Student: The target is an N-acetyltransferase domain-containing protein, with this sequence: MLKKRDLHDSHVLYELMVDPAVFPFVRQKASSYEEFLFLTKQTIEAEERGELISRTILDEWGNPIGTITLFDIQEKAGFLGTWLGKPYHGKGYNKLAKDAFFSELFYELDIETIFMRIRKENIRSIKAAEKLEYVSLANETRKAVYDQINIQEEVYNLYEISKDQYTLSTMRDATFQDAHHLKEA

The starting minibinder is: SPPTAAELLALLRRILRIIRKKNASRADYDELRSLYREFKRANPDPDPAVAAVLRYIRRSLERLRRRVEAQ

Tutor: Every structure and effect here comes from comparing computed predictions, not from measurement.

Student: Is the binder predicted to be weaker or stronger with R to S at position 20 and R to F at position 59?

Tutor: Much weaker. In the starting design, our first template, the binder's R20 forms salt bridges with the target's E112 and D164, and its R59 hydrogen-bonds to the backbone of the target's Y107. Neither new side chain can do the same job. The variant has no reliable placement on the target, and the loss cannot be assigned to either change alone.

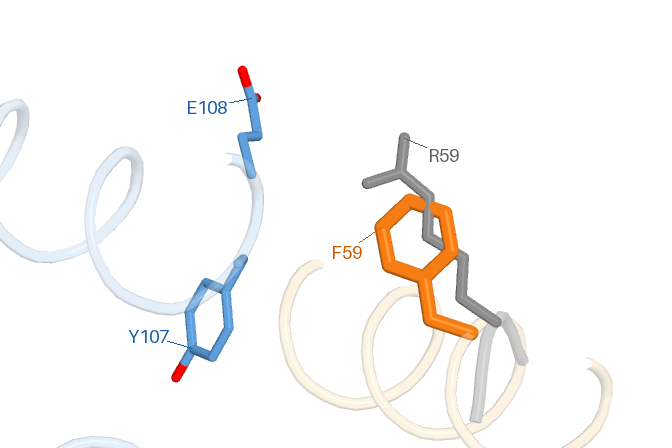
R to F at binder position 59, laid onto the earlier design's pose near the target's Y107 and E108, with the old side chain gray, the new one orange and target residues blue. The close-ups each come from a single predicted structure, whose polar contacts are dashed; the text goes by what most predictions agree on, which may be fewer bonds.

Student: How does A to S at position 5 with R to Q at position 20 stack up against the template?

Tutor: Far behind it in predicted binding. The binder's A5 rests against the target's T175, and serine makes that spot more polar. Glutamine at 20 can hydrogen-bond but has no charge to pair with the target's acids. That may matter more, but the changes come together and the binding mode is uncertain. The template stays.

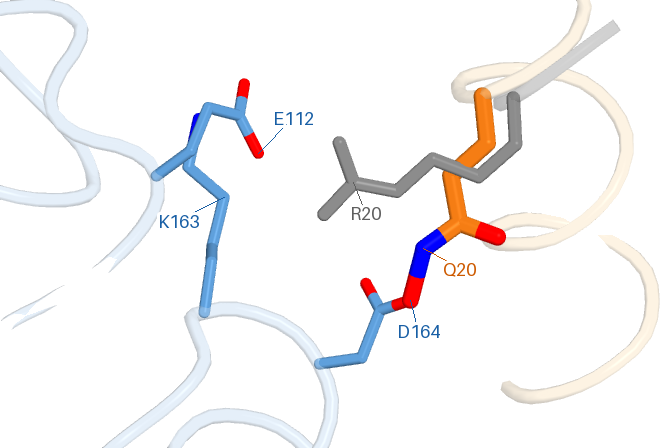
R to Q at binder position 20, with the target's E112, K163 and D164.

Student: How would you rate L to W at position 8 with Y to E at position 56?

Tutor: Most likely strongly negative for affinity. The binder's L8 only grazes the target's M171 and T175, while its Y56 lies against the target's Y107 and K163. Tryptophan adds considerable bulk, and glutamate replaces an aromatic surface with a charge. Either could be responsible, and no dependable complex emerges to tell us.

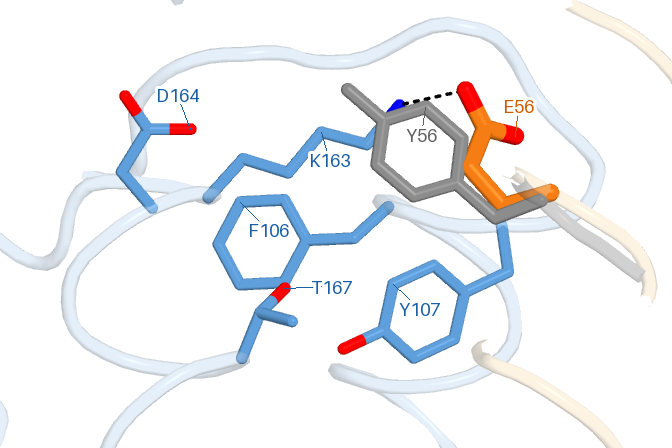
Y to E at binder position 56, with the target's F106, Y107, K163, D164 and T167.

Student: Does A to I at position 5 with A to D at position 52 compromise recognition of the target?

Tutor: Yes, recognition is predicted to suffer badly. These alanines meet the target's T175 and Y107, respectively. Isoleucine might crowd the first site, and aspartate might be costly to bury against an aromatic ring. Both are guesses, since the model cannot dock this variant with confidence.

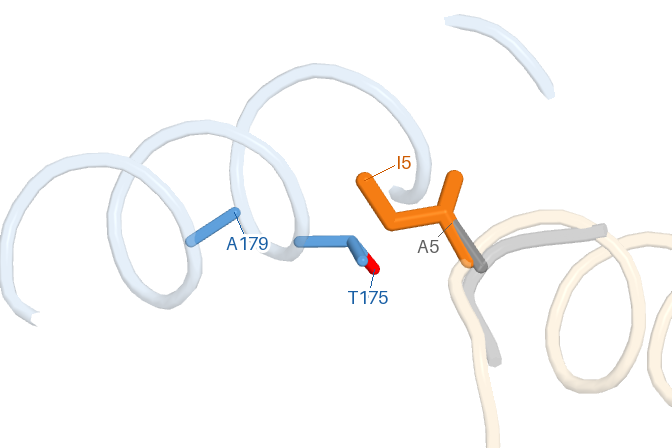
A to I at binder position 5, with the target's T175 and A179.

Student: Is the effect of D to P at position 47 positive, negative or null?

Tutor: Positive for predicted affinity, and large. Position 47 lies in the loop before the binder's third helix, and neither residue keeps a steady contact with the target. Elsewhere, the binder's V53 even loses touch with the target's M171, so contacts do not explain the gain. Proline restricts the backbone and may hold the loop in a useful shape. This becomes the template.

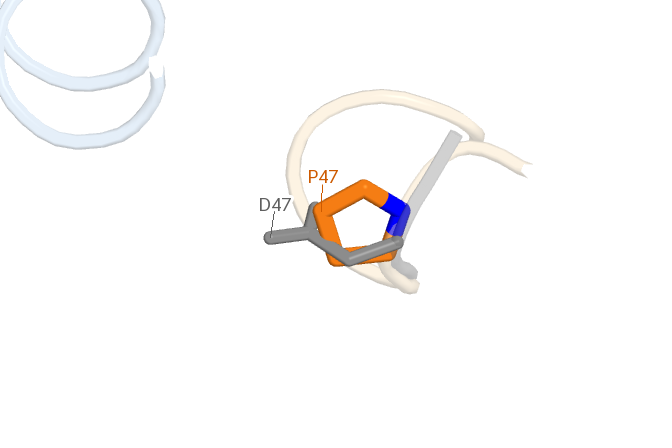
D to P at binder position 47, with no target residue close enough to be drawn.

Student: Weaker or stronger with L to K at position 9?

Tutor: Neither, by prediction. L9, in the binder's first helix, contacts the target's M171 and R172. Lysine lays its carbon chain against the target's L168 and M171 and makes a salt bridge with E133. Meanwhile, the binder's A5 shifts from the target's T175 to R172 and D173. The gains and losses seem to cancel, and the template keeps leucine.

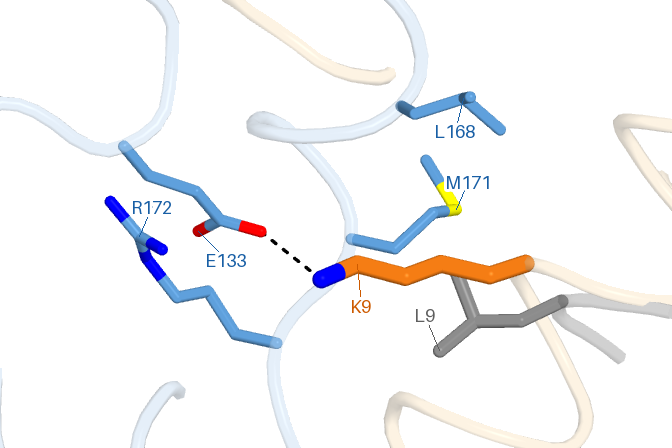
L to K at binder position 9, with the target's E133, L168, M171 and R172.

Student: Where does L to M at position 9 with A to P at position 52 stand against the template?

Tutor: Ahead of it in predicted binding. Flexible methionine keeps leucine's contacts with the target's M171 and R172 and also reaches L168, which the binder's R13 stops touching. Proline at 52 meets the target's Y107 as alanine does, and its position early in the third helix is one where proline often fits. Neither change can take the credit alone, and both enter the template.

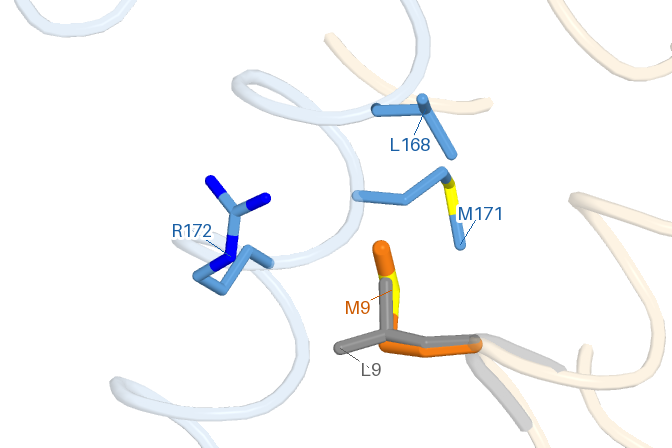
L to M at binder position 9, with the target's L168, M171 and R172.

Student: What rating does V to I at position 53 get?

Tutor: Positive for affinity, most likely. In the binder's third helix, valine sits against the target's Y107 and T167. Isoleucine keeps those contacts and extends to T170. Its extra carbon probably fills spare room while preserving the branched, nonpolar character. The template takes I53.

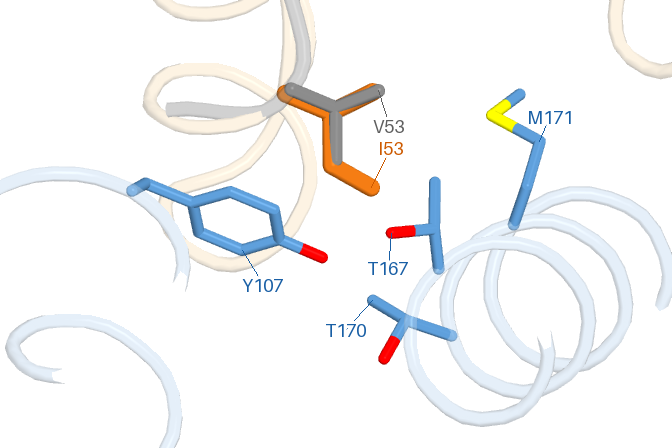
V to I at binder position 53, with the target's Y107, T167, T170 and M171.

Student: Does L to F at position 16 compromise recognition?

Tutor: Yes, predicted recognition declines. The binder's L16 contacts the target's L168, whereas phenylalanine lies against K163, D164 and T167. The binder's Y56 gains a hydrogen bond to the target's K163, but M9 loses the target's M171, and R59 loses its bond to the Y107 backbone. The ring seems to trade a good nonpolar partner for more polar ones and disturb the wider fit. Leucine stays.

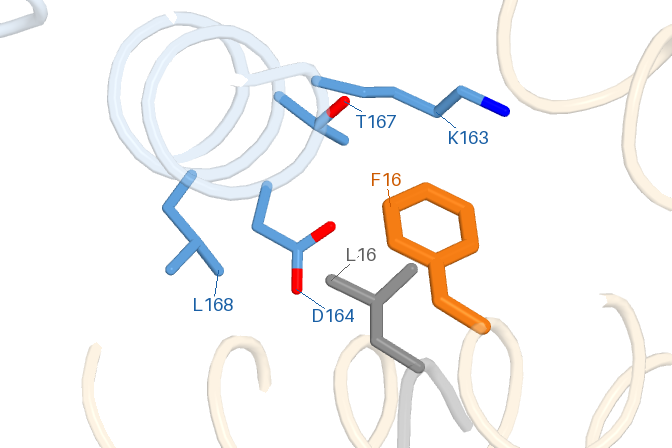
L to F at binder position 16, with the target's K163, D164, T167 and L168.

Student: Is R to L at position 20 positive, negative or null for affinity?

Tutor: Strongly negative, the model predicts. The salt bridges to the target's E112 and D164 vanish, and leucine only brushes D164. This design isolates position 20, and it agrees with the earlier serine and glutamine variants. The acidic patch appears to need a long, positively charged partner, so R20 remains.

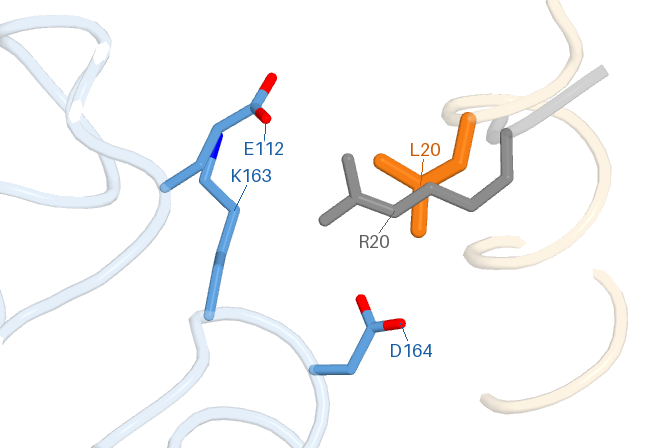
R to L at binder position 20, with the target's E112, K163 and D164.

Student: Is binding weaker or stronger with A to V at position 49?

Tutor: Neither, as modelled. From the binder's loop, alanine just reaches the target's T170, and valine makes fuller contact with it. This spot may be too peripheral for a little extra nonpolar surface to matter. The template keeps alanine.

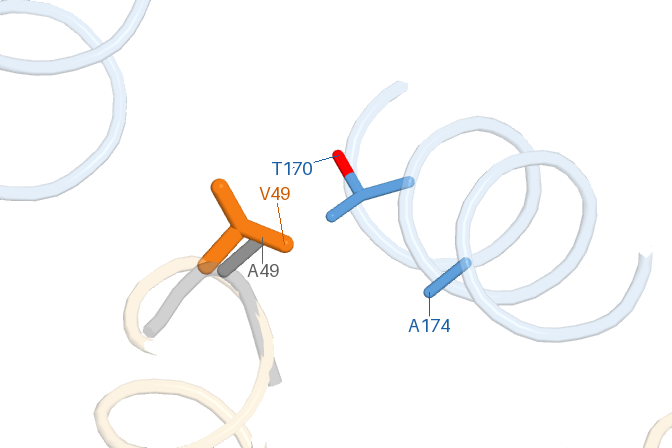
A to V at binder position 49, with the target's T170 and A174.

Student: How does A to T at position 5 with I to V at position 53 compare with the template?

Tutor: It falls behind in predicted binding. Threonine keeps alanine's contact with the target's T175, while valine holds the target's Y107 and T167 but gives up T170. Since the opposite change at 53 helps on its own, valine is the likely cause, though threonine may contribute. Neither is kept.

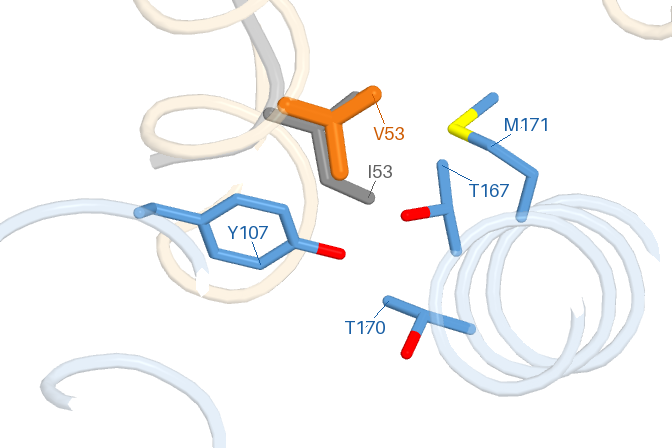
I to V at binder position 53, with the target's Y107, T167, T170 and M171.

Student: How do you rate L to F at position 12?

Tutor: Most likely very negative for affinity. Both residues contact the target's T167, L168 and M171, so the partners alone do not explain the drop. The binder's position 12 faces the middle of this target helix, where a larger, rigid ring may fit poorly. L12 stays.

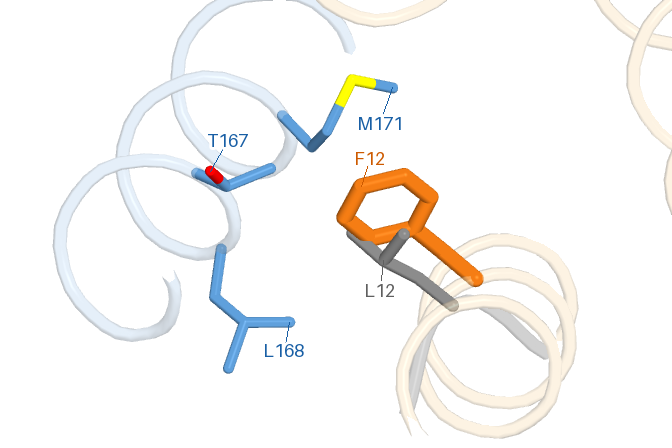
L to F at binder position 12, with the target's T167, L168 and M171.

Student: Is recognition compromised by R to Q at position 59?

Tutor: No, it is predicted to be essentially unaffected. In the template, R59 hydrogen-bonds to the backbone of the target's Y107 and forms a salt bridge with E108. Glutamine loses both and only skims Y107. Perhaps these bonds are exposed enough for water to replace them cheaply. Salt bridges evidently differ in value, given the result at position 20. The template is unchanged.

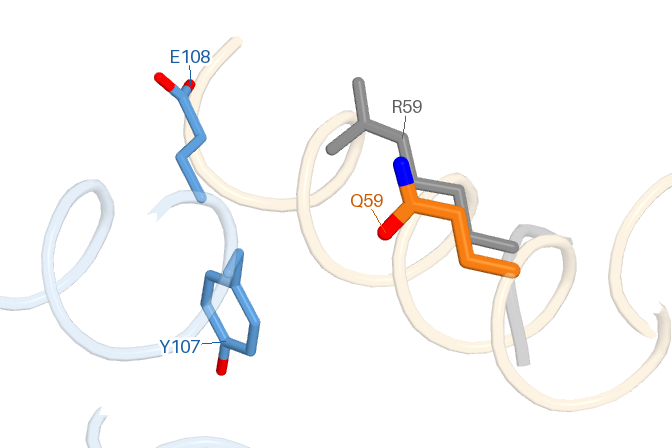
R to Q at binder position 59, with the target's Y107 and E108.

Student: What is the effect on affinity of R to K at position 13 with A to M at position 49?

Tutor: Null, by prediction. Like arginine, lysine touches the target's L168 and holds a positive charge near the target's R172, so any repulsion persists. Methionine at 49 reaches the target's T170 and A174, but as with valine, added contact there brings no evident gain. Neither change carries forward.

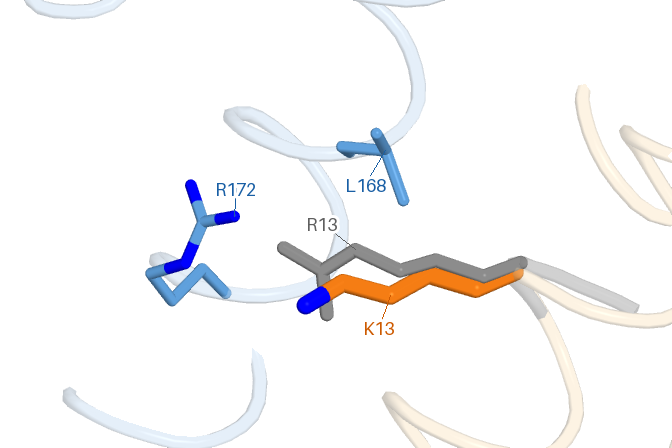
R to K at binder position 13, with the target's L168 and R172.

Student: Weaker or stronger with N to D at position 43 and I to R at position 53?

Tutor: Predicted to be much weaker. N43, in the binder's loop, has only a glancing contact with the target's M171, while I53 nestles among the target's Y107, T167 and T170. A long, charged arginine in that snug site is the likelier problem. However, the variant has no trustworthy pose, and the aspartate could contribute. The template stands.

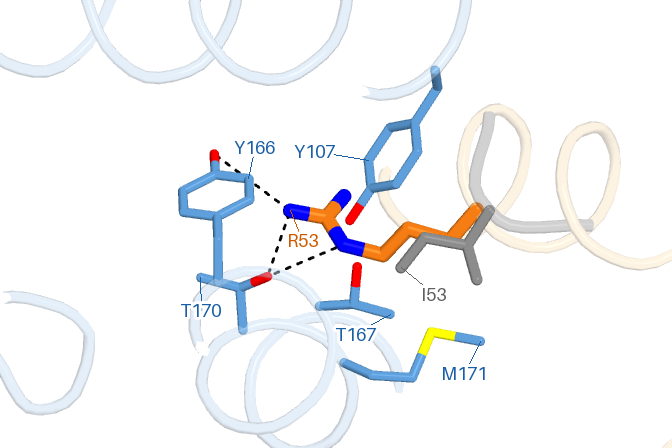
I to R at binder position 53, with the target's Y107, Y166, T167, T170 and M171.

Student: How does R to L at position 13 with P to D at position 47 stack up?

Tutor: Behind the template in predicted binding. Leucine removes the positive charge near the target's R172 and contacts D164 and L168, while aspartate at 47 touches the target's A174. The binder's Y56 gains a hydrogen bond to the target's K163, but L12 and L16 lose the target's L168, and P52 loses Y107. Giving up the helpful proline plausibly explains the decline, leaving leucine's own effect unknown.

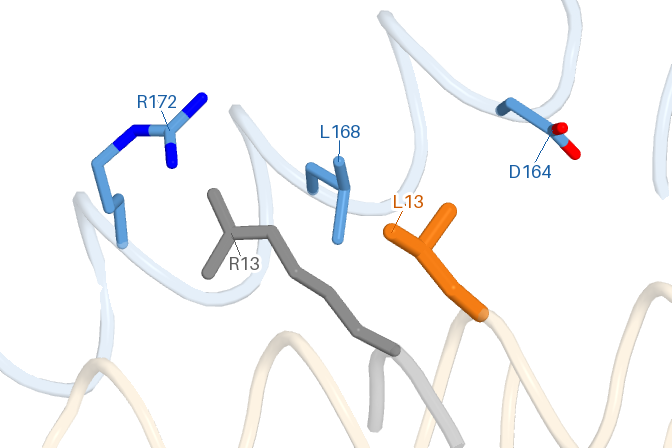
R to L at binder position 13, with the target's D164, L168 and R172.

Student: Which design is best overall?

Tutor: The template with D to P at position 47, L to M at position 9, A to P at position 52 and V to I at position 53. It is predicted to bind far better than the start, with a confidently modelled interface. Its sequence is: SPPTAAELMALLRRILRIIRKKNASRADYDELRSLYREFKRANPDPPPAVAPILRYIRRSLERLRRRVEAQ

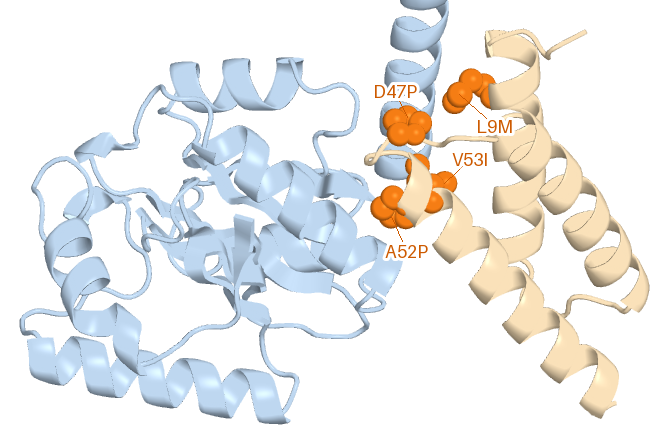
The whole final complex, with the target pale blue, the binder pale orange and the side chains that differ from the start as orange spheres.

Student: So what does this target want from a binder?

Tutor: The predictions favor a close nonpolar fit along the target's T167, L168 and M171. The binder supplies it with leucines at 12 and 16 and methionine at 9, supported by L8, F39 and V50. Isoleucine at 53 spans the target's Y107, T167 and T170, while the binder's P52 and Y56 also cover Y107, although the benefits of M9 and P52 are known only as a pair. The predictions also favor arginine at 20, facing the target's E112 and D164, and proline in the loop at 47.

They argue against phenylalanine at 12 or 16 and against removing the charge at 20. Less certainly, because those changes come in pairs, they discourage acids at 52 or 56 and arginine at 53. Extra bulk at 49 and the polar bonds at 59 appear to matter little.